User: A tyrosine on a target helix lies at the heart of this site, surrounded by several binder side chains. The target is tetracycline repressor protein class E from Rothia.

Target: MIRFNGGCGARRILGVALSRDKILHTAYEVLATYGLADLSMRRLASELQVAPGALYYHVRSKQHLLVLLSDYILARAPDQLHAPCSAGSANAVRSCLMRRGEILFSALYPIRECPEVIRLALTLHPGSVVLVRVLSADLHLLGFSGERAQRQARLLAHLALSLIEEAQTLPLLDPEGAHTYSEALERYREDMQCAVDSIIGL

Starting minibinder: SPPLSPEELQELLEFILRVMRGEGEGGPEPYQFDLGDPEHREMARLQQQVQAGNPLSEAEIRRVLRFFGVPEANMEEAVRQMQAAQ

Predicted complex (target, then binder):
């Protein structure tokens, strides 16, 4: 038996079946199909067939939506992106950071503007972005202070996103060149390895 | 859509008031309208008016209530309650 909380007028008017997950899934589909410029609170309410103000029951602003959507995108990546690093040696942490970077590349590369959504979330609320927390935890295993770990994690996250965006953009700017997935991933690995080695002192 | 019960209407109006007052200051992110849309820009202007302590006119109240989907069957009672809350 499905039972609405029928005494709650806000829930009934604002869509009782509407959930944060349904909102984020719909936002993701708009992003993937039409792009970030078409992602608006009005467009999203229209796609969900709710009153113009209904989304505010679940999401406080467009900026809040972008932060939540960033986490939604990252949650769709393989679970190993989020798994704790198993050991704290420099070599173990290096391997964890490189693996997370590769998972991130494979998860974001196919979907237009996913790196940009995460970059905007980093700009708005860097400490709340799951990617920064995961990378910070890795660096903490090497004895980085909390502030240094967060700073380096934020910079590494920005770098990874920029490199993925570069890989997405190059074929558009140079359509006659050969720009295979394998070549893009190889360049990304080399750049990330350089950055990771610099951070951890290898 | 069917009219809201008095309890349902009260809850919806309390929610609308929280949004128009921008609750979340000093804590969670404040409510902010999407300025890329003309209807949302008007709501943002009315939100600023409320936060400045300036009452909404009856026409402005009706616009806010319709934006959030208050049924027309409840509109007159909703307007009265919003006016009393100012």
């Amino acid at each position: 038996m499905i039972r609405f909380n029928g005494g709650c007028g806000a829930r009934r008017i604002l869509g009782v079946a509407l959930s944060r997950d349904k909102i984020l899934h719909t936002a993701y589909e708009v992003l993937a199909t039409y792009g970030l410029a078409d992602l608006s609170m009005r467009r999203l309410a229209s796609e969900l067939q709710v009153a113009p103000g209904a989304l505010y029951y679940h999401v406080r602003s467009k900026q809040h939506l972008l932060v939540l959507l960033s986490d939604y995108i990252l949650a769709r990546a393989p679970d190993q992106l989020h798994a704790p690093c198993s050991a704290g040696s420099a070599n173990a942490v290096r391997s964890c950071l490189m693996r997370r970077g590769e998972i991130l590349f494979s998860a974001l590369y196919p979907i237009r503007e996913c790196p940009e959504v995460i970059r905007l979330a980093l700009t708005l609320h860097p400490g709340s972005v799951v990617l920064v927390r995961v990378l910070s935890a890795d660096l903490h295993l090497l004895g980085f202070s909390g502030e240094r770990a967060q700073r380096q994690a934020r910079l590494l996250a920005h770098l990874a996103l920029s490199l993925i965006e570069e890989a997405q953009t190059l074929p558009l700017l140079d359509p006659e060149g050969a720009h295979t997935y394998s070549e893009a991933l190889e360049r990304y690995r080399e750049d990330m390895q350089c950055a990771v080695d610099s951070i951890i002192g290898l | 859509s069917p009219p809201l019960s008095p309890e349902e209407l009260q809850e919806l109006l309390e929610f609308i008031l929280r949004v128009m007052r921008g609750e979340g200051e000093g804590g969670p992110e404040p409510y902010q309208f999407d300025l890329g849309d003309p209807e949302h820009r008007e709501m943002a202007r009315l939100q600023q008016q409320v936060q400045a302590g300036n009452p909404l006119s009856e026409a402005e109240i009706r616009r806010v209530l319709r934006f959030f989907g208050v049924p027309e069957a409840n509109m007159e009672e909703a307007v009265r309650q919003m006016q009393a809350a100012q």

Does the binder replacement Glu11Trp weaken or strengthen the association?

Model: All structures and outcomes here are computed and would need experiments to confirm them. Glu11Trp is predicted to weaken it greatly. Glu11, in the binder's first helix, rests against target Cys8. The variant cannot be placed reliably, so contacts don't explain the loss.

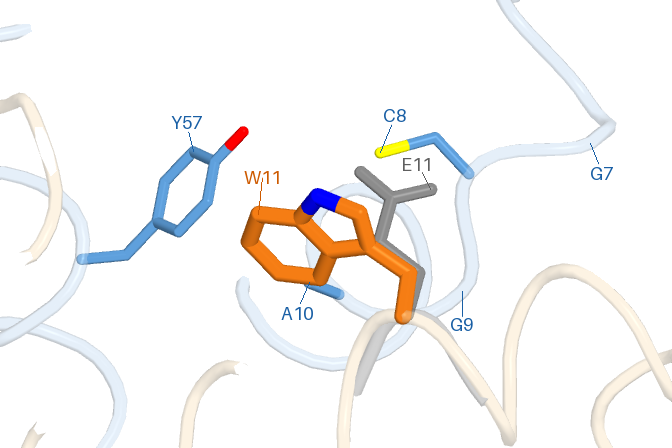
Glu11Trp overlaid on the earlier pose, with the old side chain gray, the new one orange, and target Cys8, Gly9 and Tyr57 blue. Only one of the repeated predictions is pictured each time, with dashes for its possible hydrogen bonds; the text counts only contacts that most of the models share.

User: If His40Arg were the only difference, would binding stay the same?

Model: No, it should fall sharply. His40, in the binder's second helix, touches and hydrogen-bonds to target Tyr56. Arginine turns to target Met41, Arg42 and the Pro52 backbone, while binder Gln32 and Asp34 lose their backbone bonds to Tyr56. Releasing that tyrosine and placing like charges together may both hurt.

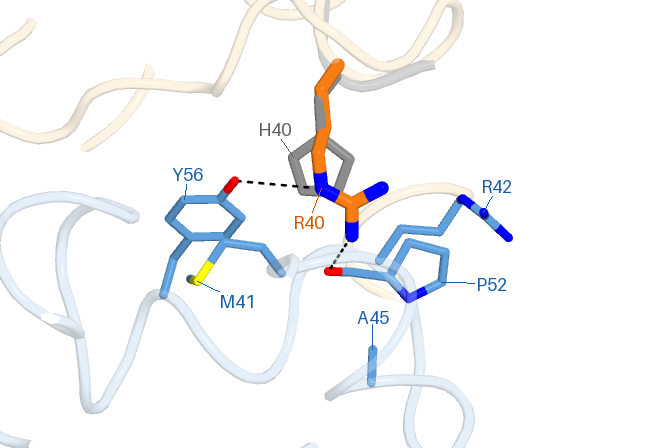
His40Arg beside target Met41, Arg42, Pro52 and Tyr56.

User: Is Asp34Phe beneficial, detrimental or neutral?

Model: Strongly detrimental, as predicted here. Binder loop residue Asp34 touches target Met41 and Lys62 and hydrogen-bonds to Tyr56 and the Met41 backbone. The variant has no dependable pose; perhaps a bulky ring cannot fit this polar arrangement.

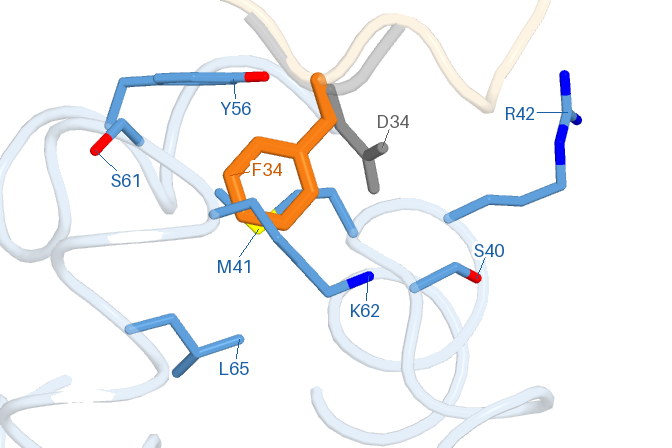
Asp34Phe near target Met41, Tyr56 and Lys62.

User: I'm worried Glu29Tyr might wreck binding. Should I be?

Model: No, it should enhance it. In the binder's loop, Glu29 touches target His64 and His125 and bonds through its backbone to Arg60. Tyrosine lies against all three and reaches target Val67. That broader coverage probably outweighs the contacts that binder Tyr31, Gln32 and His40 lose with target Tyr56. This variant becomes the parent sequence.

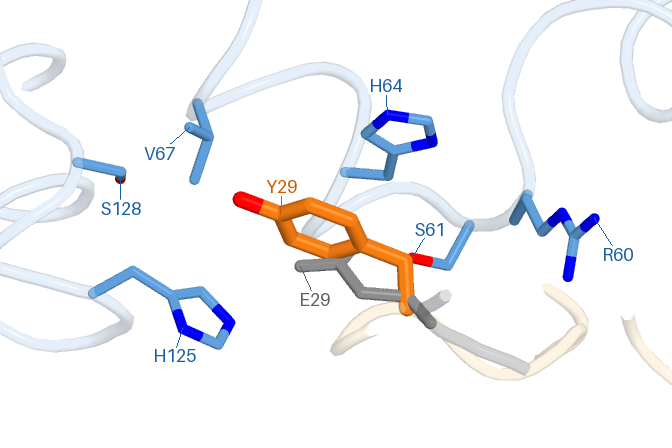
Glu29Tyr among target Arg60, His64, Val67 and His125.

User: Could Tyr29His weaken the interaction?

Model: Unlikely; it should stay similar. Histidine keeps target His64, Val67 and His125 but leaves Arg60, while binder His40 regains its bond to target Tyr56. A smaller ring seems adequate, though the parent sequence keeps Tyr29.

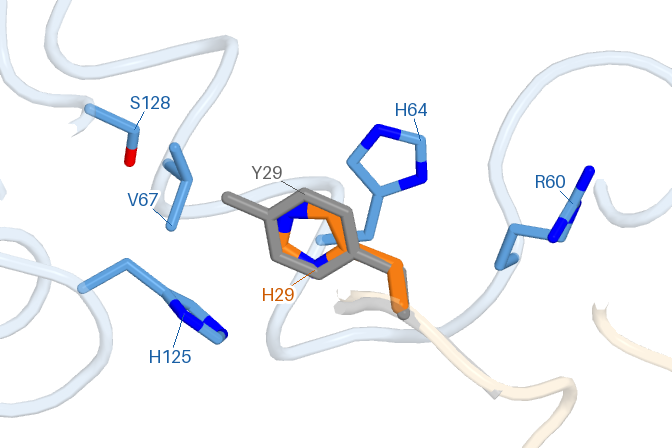
Tyr29His near target His64, Val67 and His125.

User: Does Pro28Glu+His40Phe weaken or strengthen the association?

Model: It is predicted to strengthen it, and both replacements join the parent sequence. Phe40 keeps histidine's contacts with target Met41, Arg42 and Tyr56 and adds Pro52, while Glu28 gives up proline's faint touch on target His125. Binder Glu39 gains a salt bridge to target Arg42, and binder Gly24 and Gln32 gain backbone bonds to target Arg60 and Tyr56, respectively. A nonpolar ring plausibly suits this patch, but the trial isolates neither replacement.

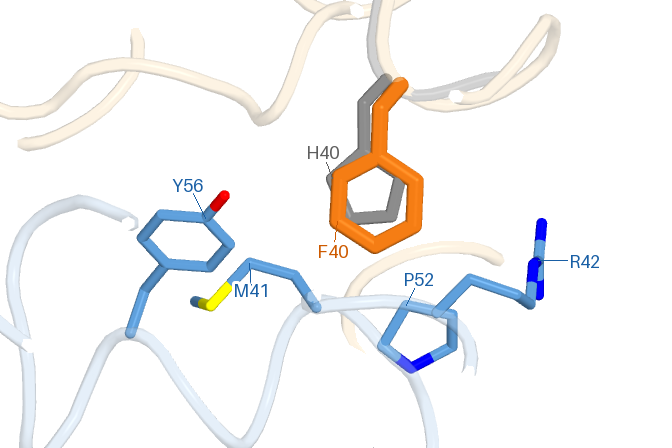
His40Phe beside target Met41, Arg42, Pro52 and Tyr56.

User: With Pro30Glu+Phe40Asp as the only changes to the parent sequence, would binding remain the same?

Model: No, it should drop steeply. Asp40 forms a salt bridge with target Arg42 but abandons Met41, Pro52 and Tyr56. Binder position 30 only grazes the target either way. Lost ring packing is a likely cause, though removing proline could also loosen the loop.

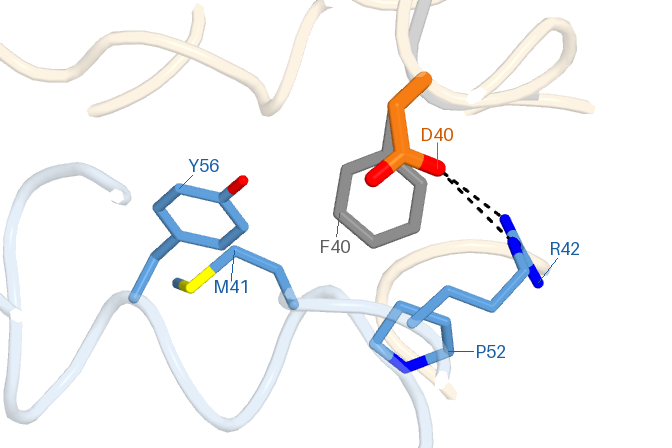
Phe40Asp near target Met41, Arg42, Pro52 and Tyr56.

User: Choose a label for Tyr29Phe+Phe68Leu: beneficial, detrimental or neutral.

Model: Detrimental, by prediction. Phe29 keeps most of tyrosine's neighbours but trades target Arg60 for Gln63. In the binder's third helix, Leu68 still meets target Gly53. Binder Gly24 and Gln32 lose their recently gained bonds, and either replacement could be responsible.

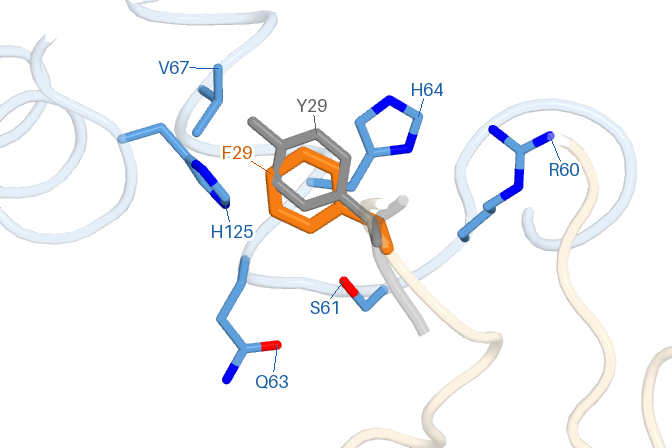
Tyr29Phe among target Arg60, Gln63, His64 and Val67.

User: Should I worry that Leu12Tyr+Glu39Asp ruins binding?

Model: No, predicted binding hardly moves. Leu12 has no stable partner in the current parent sequence, whereas tyrosine reaches target Ile13 and Leu14. Asp39 preserves the salt bridge to target Arg42. Losses at target Arg60 and Tyr56 may offset the gain, and neither replacement is kept.

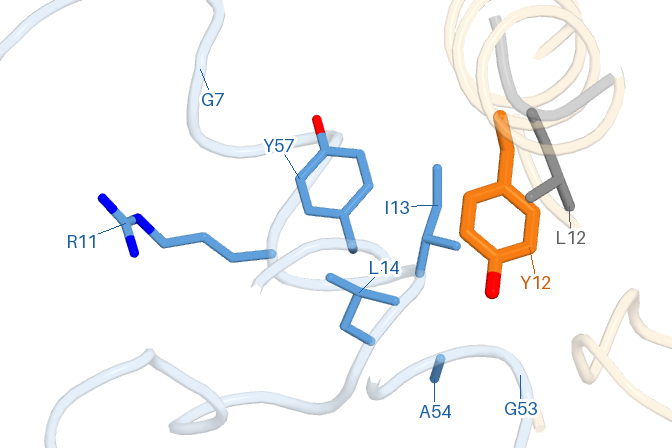
Leu12Tyr near target Ile13, Leu14 and Tyr57.

User: Could Leu12Glu weaken the interaction?

Model: Unlikely; it should remain comparable. Glutamate touches target Leu14 and hydrogen-bonds to Tyr57, but binder Gly24 and Asp34 each lose a backbone bond. The position looks tolerant, and Leu12 stays.

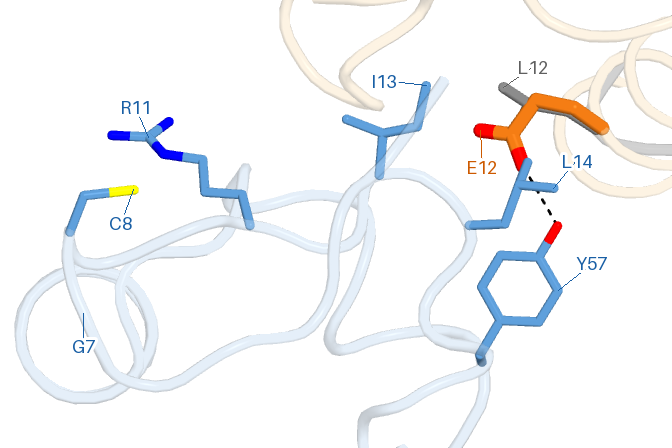
Leu12Glu beside target Leu14 and Tyr57.

User: Does Gln32Thr weaken or strengthen the association?

Model: Neither, as modelled. Both loop residues bond to target Tyr56 and Arg60 through their backbone, which probably makes the side chain less important. The parent sequence retains Gln32.

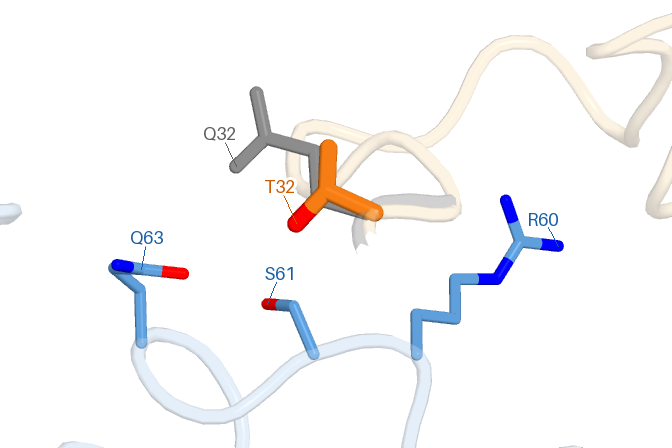
Gln32Thr near target Arg60, Ser61 and Gln63.

User: With Tyr31Glu alone, would binding stay the same?

Model: No, a large decrease is expected. Both residues touch target Arg60, but glutamate forms no salt bridge, and binder Gly24, Tyr29 and Gln32 lose backbone bonds to the target. The ring may brace this loop.

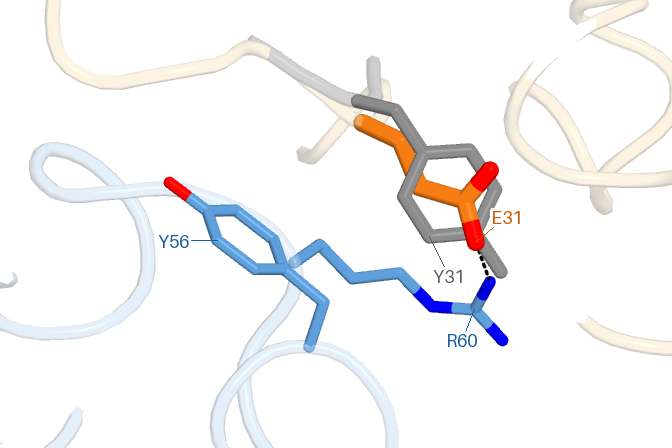
Tyr31Glu beside target Tyr56 and Arg60.

User: Is Gly36Asp beneficial, detrimental or neutral?

Model: Neutral in the predictions, and it isn't kept. Loop residue Gly36 makes no lasting contact, and aspartate merely brushes target Lys62. Binder Asp34 regains its contact with that lysine, while some backbone bonds to target Arg60 and Tyr56 disappear without evident cost.

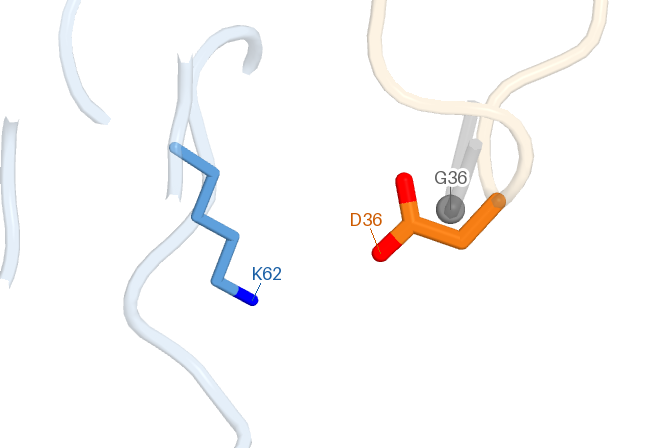
Gly36Asp near target Lys62.

User: I'm worried about Tyr29Leu+Glu39Ser. Should I be?

Model: Yes, binding is predicted to worsen greatly. Leu29 keeps the backbone bond to target Arg60, but its packing shrinks to target His64 alone. Ser39 swaps the salt bridge with target Arg42 for a hydrogen bond. Lost coverage and lost charge pairing may both contribute.

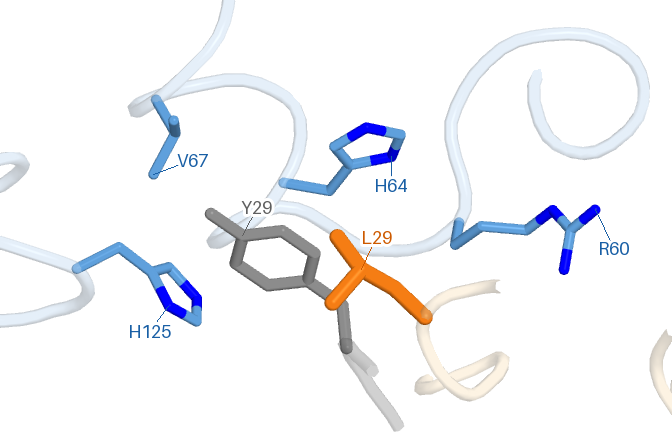
Tyr29Leu among target Arg60, His64, Val67 and His125.

User: Could Glu7Met weaken the interaction?

Model: Unlikely; little change is expected. Neither residue at this first-helix position engages the target consistently, and Glu7 stays.

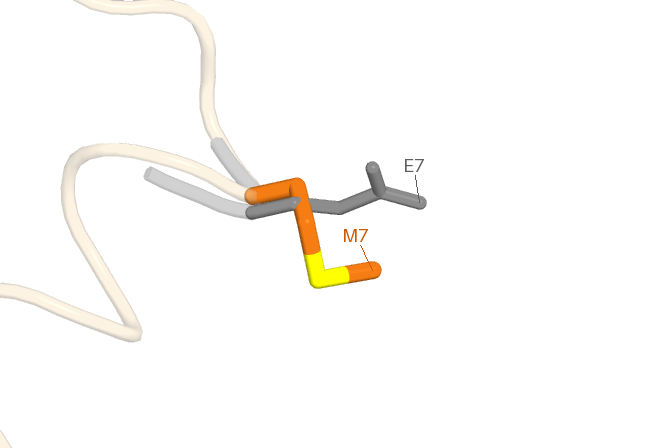
Glu7Met, with no target residue close enough to draw.

User: Does Phe67Asn weaken or strengthen the association?

Model: It should weaken it. Phe67, in the binder's third helix, lies against target Pro52, Gly53 and Tyr56. Asparagine keeps the backbone bond to Gly53 and adds a side-chain bond there, apparently too little to repay the lost packing.

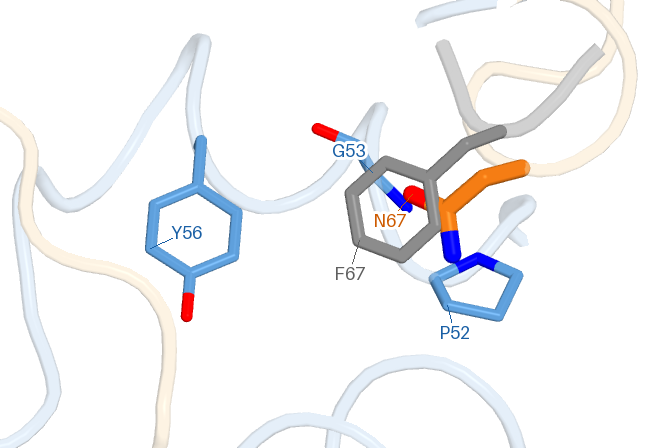
Phe67Asn beside target Pro52, Gly53 and Tyr56.

User: Which design comes out best, and what does this target want?

Model: Pro28Glu+Glu29Tyr+His40Phe is predicted to bind far better than the starting design, with a confidently modelled interface.

Its sequence: SPPLSPEELQELLEFILRVMRGEGEGGEYPYQFDLGDPEFREMARLQQQVQAGNPLSEAEIRRVLRFFGVPEANMEEAVRQMQAAQ

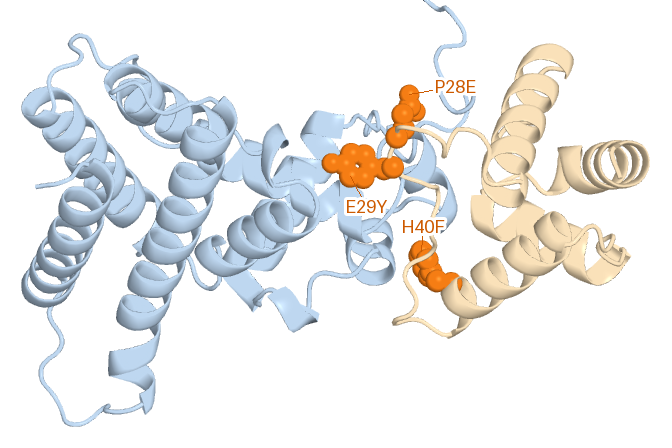
The final complex, with the target pale blue, the binder pale orange and side chains that differ from the start as orange spheres.

The predictions favor aromatic rings on the binder: tyrosine or histidine at 29 against target His64, Val67 and His125, Tyr31 beside target Arg60, and Phe67 and probably Phe40 around target Pro52 and Tyr56. They also favor keeping binder Asp34 by target Met41, a loop backbone that bonds to target Tyr56 and Arg60, and probably an acidic residue at 39 facing target Arg42.

Binder positions 7, 12, 32 and 36 tolerate the replacements tried, without gain. The predictions argue against tryptophan at 11, phenylalanine at 34, charged residues at 40, and trading the rings at 31 or 67 for smaller polar side chains, even when a new hydrogen bond forms.